Client: The target is the dinitrogenase iron-molybdenum cofactor protein from Eubacteriales: MKVAVPSEGSNICTHFGHCESFTIAEVEDGKVLNKKVLDAPPHEPGLLPRLLAGEGVNVVIAGGMGSRAQDLFAQQNIKVISGASGPIDDALVAFIKGILKTGPNVCDH

The starting nanobody is: QVQLQESGGGLVQAGGSLRVSCAASGRGISLFVMAWFRQAPGKEREFLAAMGYVGGTEYGDSVRGRFTISRDYAKNSVDLQLDGLRPEDTAVYYCAASDNYQLTRPEEEYDYWGQGTQVTVSS

Predicted starting complex, target first:
């Protein structure tokens, strides 16, 4: 499966709507097979969910994400895990092991 | 909504092996934590094994090393291989699924259940 992580450098982006890039990791059999980084697309409603769906993404691991954005991902059959923080690689390993911990969703003002 | 249906139960001699299978319909299983439980007459339901989205596994202490959980994404199914069977393994075996991504043992954390398949181990 493919997992997308909104990224700031090597860390999970704290605000989904303002991240600089997205890391797409292909994961299988308890391993990360490969990773690639895509620049964040222009801010347009539904654009990012459609772009990630076109990449074959199944899951997004994000820091904060508003409910409208989560609905747009759900329309593309993409599961959102919100409230994640810290290094991208640690989150991917924890997700693969089924032990990823999350805090409260801090998005929406 | 996902619907779960177990199969592959039956009668087997002690020391034998059996493979039980859980077919899912309505939704794909790739975004579920899938688990197997069993319940012998007069006993509480016992956790056997769980598998996360991408291969993380957890086993109950009584079955570690004898039972193996696996997924077949093409068949949309989760299997439990039962090896070294003993008469005390006689039970109804249940498949369960959770929307959560974390591996978990308590049965109350699982939202979807099959009707079960009977496994009987003769001495």
């Amino acid at each position: 499966m493919k997992v997308a992580v909104p990224s700031e450098g090597s860390n999970i982006c704290t605000h989904f709507g303002h991240c600089e890039s997205f890391t797409i990791a292909e994961v299988e059999d308890g391993k990360v097979l490969n990773k690639k980084v895509l620049d964040a697309p222009p801010h347009e409603p539904g654009l990012l969910p459609r772009l990630l769906a076109g990449e074959g993404v199944n899951v997004v691991i994000a820091g904060g994400m508003g409910s409208r954005a989560q609905d747009l991902f759900a329309q593309q059959n993409i599961k959102v895990i919100s409230g994640a923080s810290g290094p991208i690689d640690d989150a991917l390993v924890a997700f693969i092991k089924g032990i990823l911990k999350t805090g409260p969703n801090v998005c929406d003002h | 909504q996902v619907q779960l249906q177990e199969s592959g139960g039956g009668l087997v001699q002690a020391g034998g092996s059996l493979r039980v299978s859980c077919a899912a319909s309505g939704r794909g299983i790739s975004l579920f934590v899938m688990a197997w439980f069993r319940q012998a007459p007069g006993k509480e339901r016992e956790f056997l094994a769980a598998m996360g989205y991408v291969g993380g596994t957890e086993y109950g202490d009584s079955v570690r090393g004898r039972f193996t959980i696996s997924r077949d994404y093409a068949k949309n199914s989760v299997d439990l291989q039962l090896d070294g069977l003993r008469p005390e393994d006689t039970a109804v075996y249940y498949c369960a699924a959770s929307d959560n991504y974390q591996l978990t043992r308590p049965e109350e954390e699982y939202d979807y259940w099959g009707q079960g398949t009977q496994v009987t181990v003769s001495s």

Consultant: Every structure and outcome here is computed, and none has been confirmed by experiment.

Client: Numbering each chain sequentially, does mutating the binder's glycine 52 to alanine make it better or worse?

Consultant: Far better, by prediction. The start has no reliable docking position, whereas this candidate does, with Ala52 in CDR2 grazing the target's Ile96 and Gly98. So little contact hardly explains the gain; perhaps the methyl group steadies the loop. This becomes the current lead.

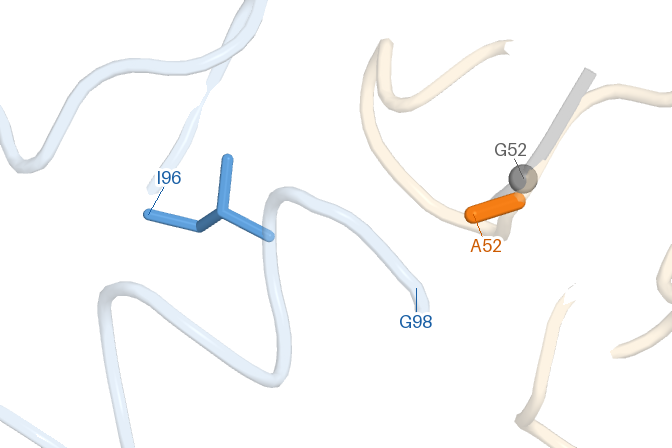
Glycine 52 to alanine, with old side chain gray, new orange, and target Ile96 and Gly98 blue. Throughout, dashed lines are the polar contacts of just the one model drawn; the discussion ignores those that don't recur across predictions.

Client: Do glycine 55 to arginine and tyrosine 101 to phenylalanine weaken the interaction?

Consultant: Yes, the predicted loss is large, and no dependable pose remains. In the current lead, Gly55 brushes the target's Gly30 and Ile96, while Tyr101 in CDR3 rests against its Lys79, Ile81 and Leu100 and hydrogen-bonds to its Thr102. Phenylalanine lacks the hydroxyl, but arginine's bulk could also be responsible.

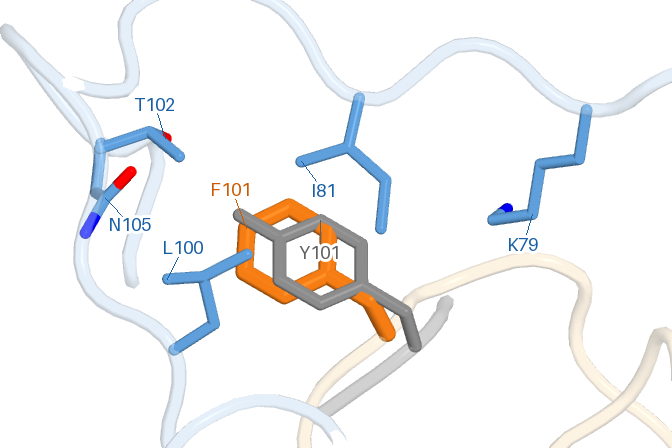
Tyrosine 101 to phenylalanine, near target Lys79, Ile81, Leu100 and Thr102.

Client: How would you describe the impact of tyrosine 101 to methionine?

Consultant: Strongly negative, most likely, as the binder no longer docks convincingly. Methionine is hydrophobic but has neither ring nor hydroxyl, suggesting that greasiness alone is insufficient here.

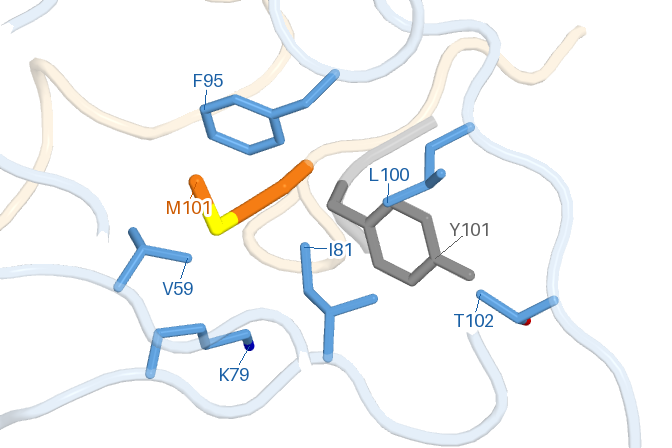
Tyrosine 101 to methionine, near target Lys79, Ile81 and Leu100.

Client: Is the binder better or worse with tyrosine 101 to valine?

Consultant: Much worse, with no settled pose predicted. Valine is probably too short to cover the same surface, and its side chain cannot hydrogen-bond.

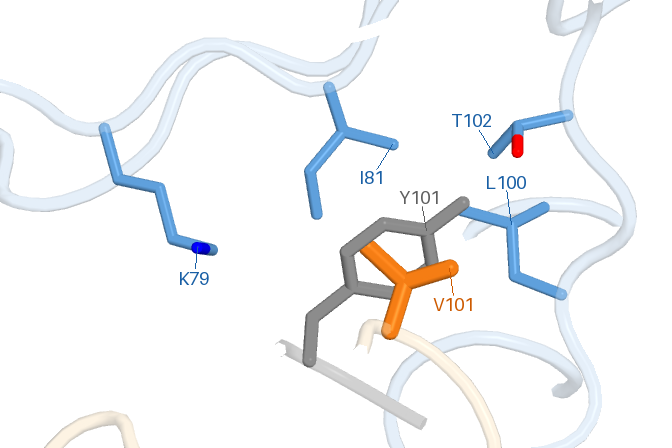
Tyrosine 101 to valine, near target Ile81, Leu100 and Thr102.

Client: Do glycine 55 to alanine, tyrosine 101 to lysine and leucine 103 to histidine weaken binding?

Consultant: Yes, sharply, in the model, and the placement becomes uncertain. The binder's Leu103 normally lies against target Gly98, their backbones hydrogen-bonded. Lysine also brings positive charge near target Lys79, though no single mutation can be blamed.

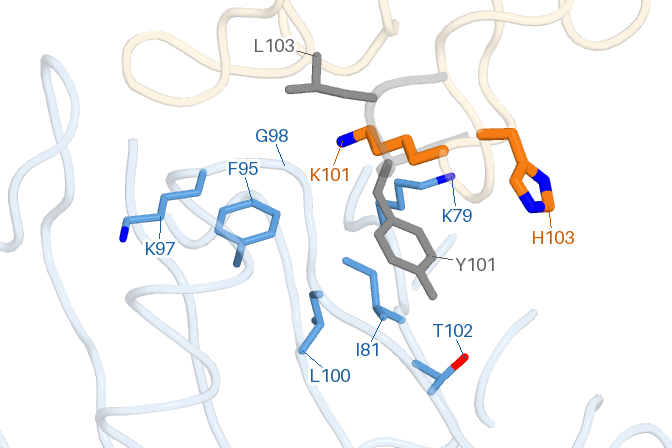
Tyrosine 101 to lysine and leucine 103 to histidine, overlaid on the earlier pose near target Lys79 and Gly98.

Client: What is the impact of tyrosine 53 to histidine with leucine 103 to glycine?

Consultant: Very negative, the prediction says, leaving no clear binding mode. Tyr53 in CDR2 normally sits against the target's Met1, Lys79 and Phe95. Histidine is more polar, and glycine removes the side chain beside target Gly98; either might matter.

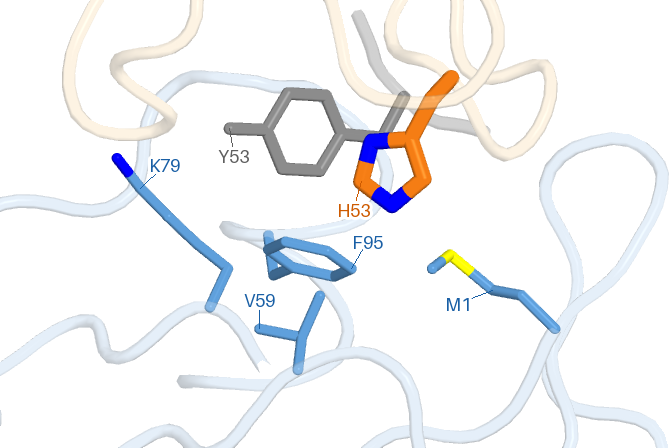
Tyrosine 53 to histidine, near target Met1, Lys79 and Phe95.

Client: Do leucine 31 to phenylalanine and glycine 56 to leucine make a better or worse binder?

Consultant: A far worse one is predicted, without reliable docking. Leu31 in CDR1 only skims the target's Met1, Asn58, Val59 and Lys79, while Gly56 shares a backbone hydrogen bond with its Ile96. Both replacements are larger, so crowding is plausible.

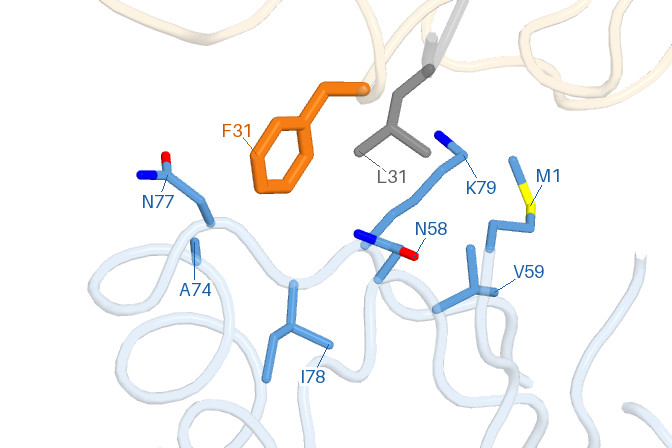
Leucine 31 to phenylalanine, near target Met1, Asn58, Val59 and Lys79.

Client: Does glycine 55 to asparagine with tyrosine 101 to phenylalanine weaken the interaction?

Consultant: Yes, greatly, by prediction, and the pose is lost. The hydroxyl at 101 is missing again, but so is Gly55's flexibility, so the cause stays open.

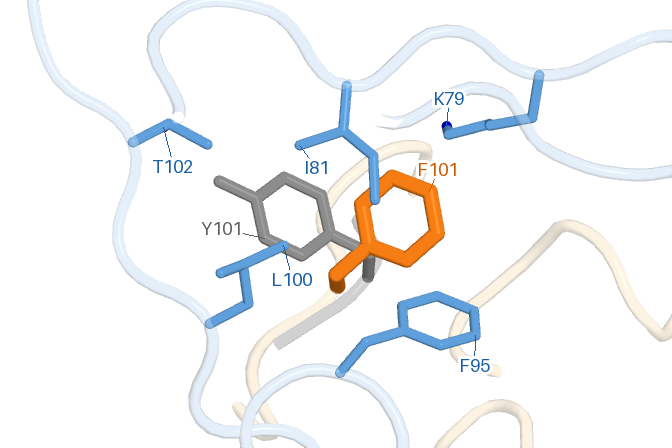
Tyrosine 101 to phenylalanine, near target Lys79, Ile81, Phe95 and Leu100.

Client: How would you describe the impact of tyrosine 53 to asparagine?

Consultant: Severely negative, most likely, with no trustworthy placement. This lone mutation suggests that a small polar side chain cannot replace hydrophobic contact with the target's Phe95 and the carbon chain of its Lys79.

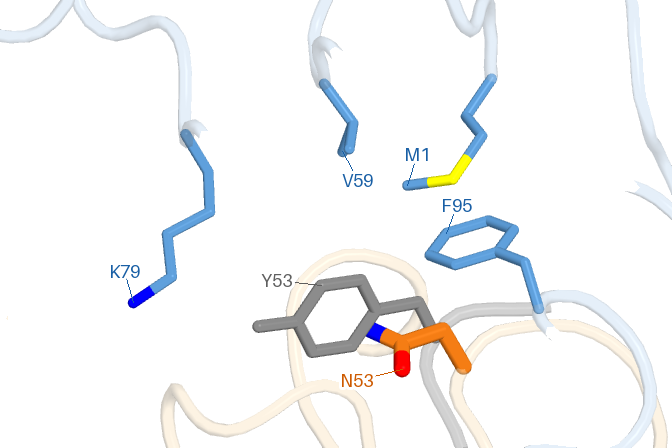
Tyrosine 53 to asparagine, near target Met1, Lys79 and Phe95.

Client: Is the binder better or worse with glycine 56 to tyrosine and tyrosine 101 to arginine?

Consultant: Far worse, as modelled, and it finds no definite pose. A bulky ring may disturb the backbone bond to target Ile96, and arginine may be repelled by target Lys79.

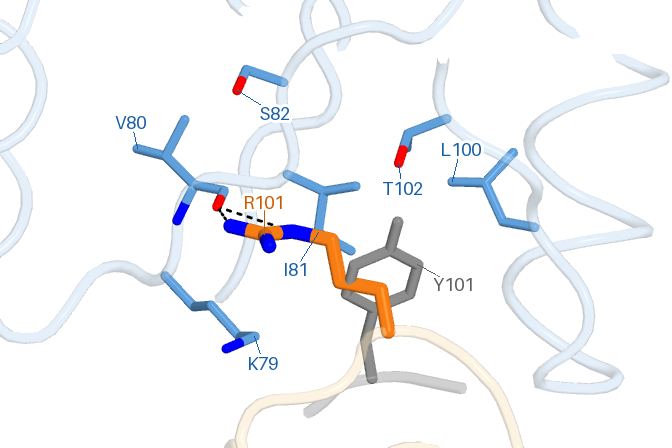
Tyrosine 101 to arginine, near target Lys79, Ile81 and Leu100.

Client: Do leucine 31 to serine, glycine 55 to arginine and tyrosine 101 to phenylalanine weaken binding?

Consultant: Yes, a large drop is predicted. The last two mutations already abolish convincing docking together, and a small polar residue at 31 does not restore it.

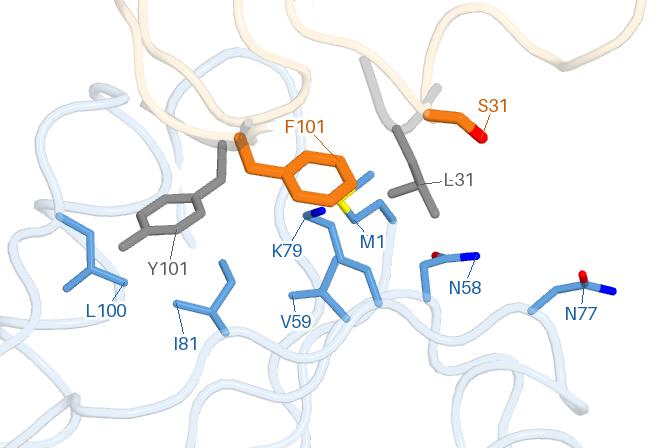
Leucine 31 to serine and tyrosine 101 to phenylalanine, overlaid on the earlier pose near target Val59, Lys79 and Ile81.

Client: What is the impact of valine 54 to alanine with glutamine 102 to arginine?

Consultant: Positive, most likely. Ala54 gives up valine's contact with target Met1 but keeps Val27 and Ile96, and its backbone now bonds to Asp29 as well as Gly30. Arg102 retains glutamine's hydrogen bond to the target's Leu100 backbone, adds one to Ile99, and leans on Leu100. Either could help, and both enter the current lead.

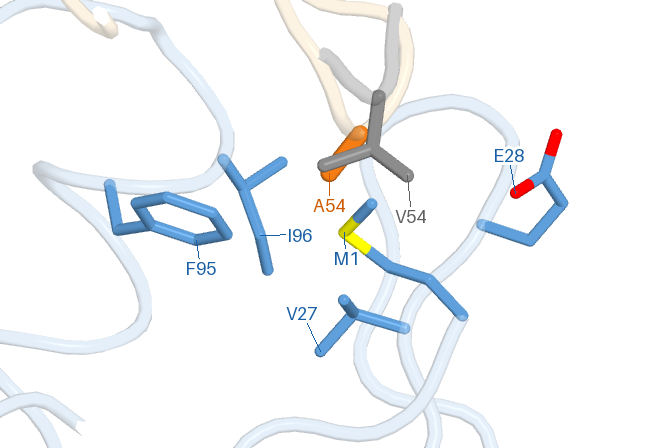
Valine 54 to alanine, near target Met1, Val27 and Ile96.

Client: Do leucine 31 to glutamine, tyrosine 101 to isoleucine and arginine 102 to tryptophan make it better or worse?

Consultant: Much worse, with no dependable pose predicted. Isoleucine removes the ring beside target Ile81, and tryptophan probably cannot reproduce arginine's bonds to the target backbone. Glutamine's share is unclear.

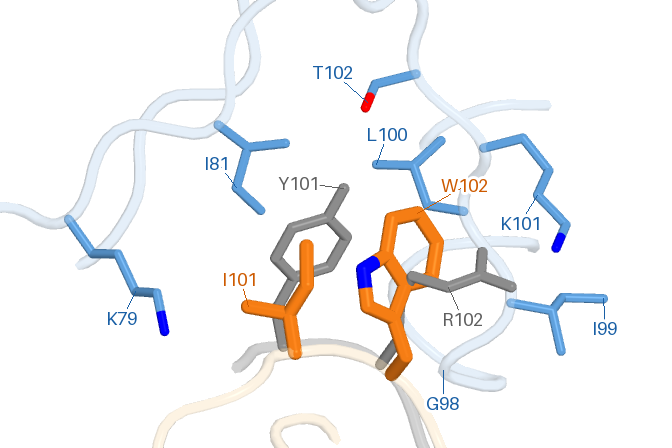
Tyrosine 101 to isoleucine and arginine 102 to tryptophan, near target Ile81, Ile99 and Leu100.

Client: Do glutamate 58 to aspartate and tyrosine 101 to histidine weaken the interaction?

Consultant: No, it is predicted to tighten. Tyr101 already lacks its bond to target Thr102 in the current lead. His101 loses contact with the target's Lys79, stays against Ile81 and Leu100, and hydrogen-bonds to the Leu100 backbone. Position 58 makes no lasting contact either way, so histidine is the likelier cause, though unproven. Both are kept.

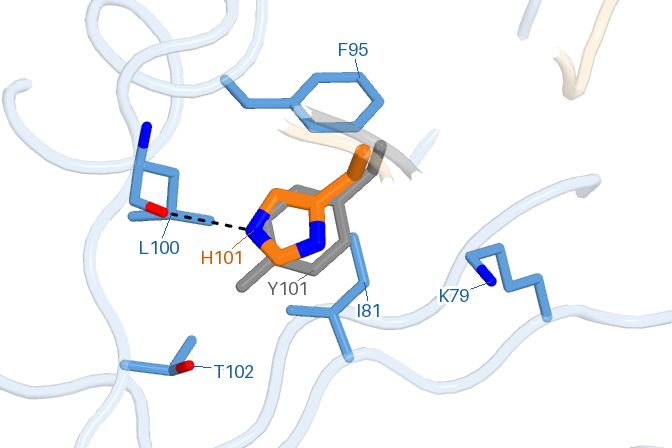
Tyrosine 101 to histidine, near target Lys79, Ile81 and Leu100.

Client: How would you describe the impact of glycine 28 to proline, tyrosine 53 to leucine and glycine 56 to alanine?

Consultant: Positive, by prediction. Pro28 in CDR1 meets target Asn77, where glycine had no stable contact. Leu53 lets go of the target's Met1 but holds Lys79 and Phe95, and Ala56 trades the backbone bond to Ile96 for contact with Lys97.

The binder seems to shift: its Leu31 now nestles against target Asn77 and Lys79, bonding to Lys79 through the backbone, while its Ala54 loses the bonds to target Asp29 and Gly30. The credit cannot be divided, and all three join the current lead.

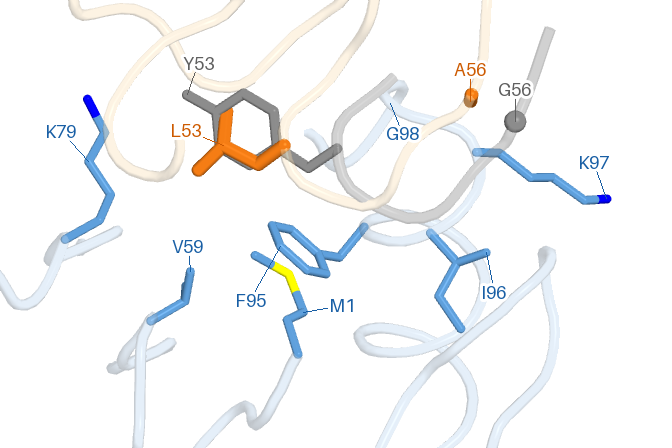
Tyrosine 53 to leucine and glycine 56 to alanine, near target Lys79, Phe95 and Lys97.

Client: Is the binder better or worse with arginine 27 to methionine and histidine 101 to valine?

Consultant: Far worse, the model indicates. Met27 loses arginine's faint contact with target Ala74 and Asn77. Val101 keeps target Ile81 but forfeits both the packing and the hydrogen bond with Leu100, echoing valine's earlier result. The binder's Pro28 and Leu31 also leave target Asn77.

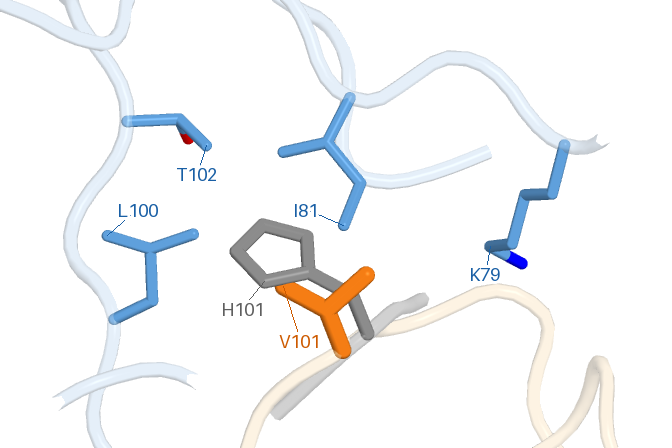
Histidine 101 to valine, near target Ile81 and Leu100.

Client: Do leucine 53 to proline, aspartate 99 to glutamate and asparagine 100 to valine weaken binding?

Consultant: Yes, the predicted loss is large. Pro53 merely grazes the target's Met1 and Phe95, losing leucine's snug fit against Lys79 and Phe95. Glu99 keeps the backbone hydrogen bond with target Lys79, and Val100 brushes that lysine as asparagine does, so proline is the main suspect.

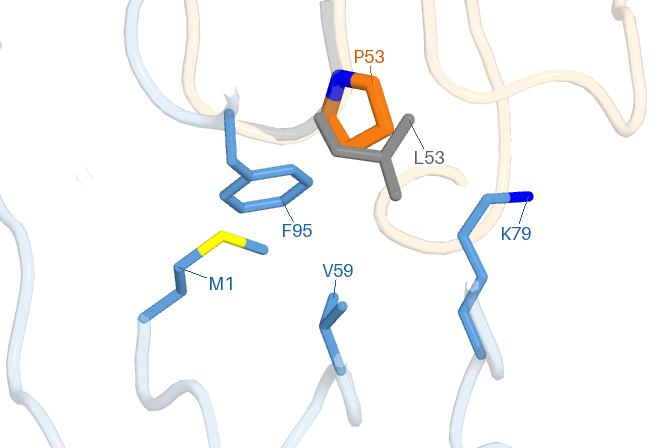
Leucine 53 to proline, near target Met1, Lys79 and Phe95.

Client: Which candidate is best overall?

Consultant: The current lead, carrying Pro28, Ala52, Leu53, Ala54, Ala56, Asp58, His101 and Arg102. It has a confidently modelled interface and is predicted to bind far better than the start: QVQLQESGGGLVQAGGSLRVSCAASGRPISLFVMAWFRQAPGKEREFLAAMALAGATDYGDSVRGRFTISRDYAKNSVDLQLDGLRPEDTAVYYCAASDNHRLTRPEEEYDYWGQGTQVTVSS

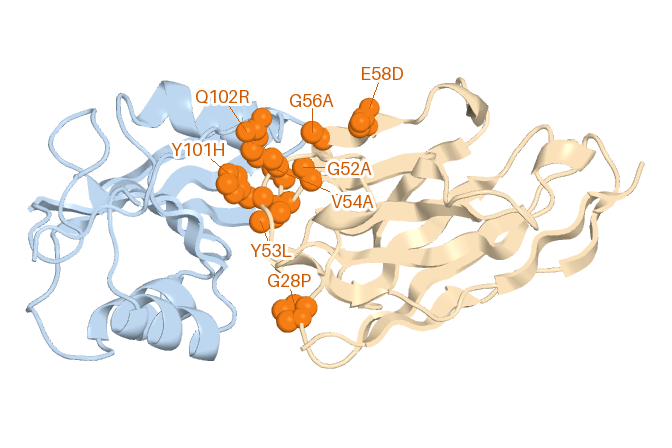
The final complex, target pale blue and binder pale orange, with mutated side chains as orange spheres.

Client: What does this target want from a binder?

Consultant: In CDR3, the predictions favor a ring that can hydrogen-bond at 101, histidine or tyrosine, against the target's Ile81 and Leu100. Alongside it, the binder's Arg102 rests on target Leu100, while its Asp99 and Leu103 make backbone hydrogen bonds with target Lys79 and Gly98 respectively.

In CDR2, they favor a substantial hydrophobic side chain at 53 against target Lys79 and Phe95, with alanines at 52, 54 and 56, the last two meeting the target's helix from Phe95 to Lys97. In CDR1, Pro28 lies against target Asn77, and Leu31 covers Asn77 to Lys79.

They disfavor methionine or valine at 101 and asparagine at 53. Other replacements at 101, histidine or proline at 53, bulk at 56, and losing Leu31, Gly55 or Leu103 also look risky, though that evidence comes only from combined mutations.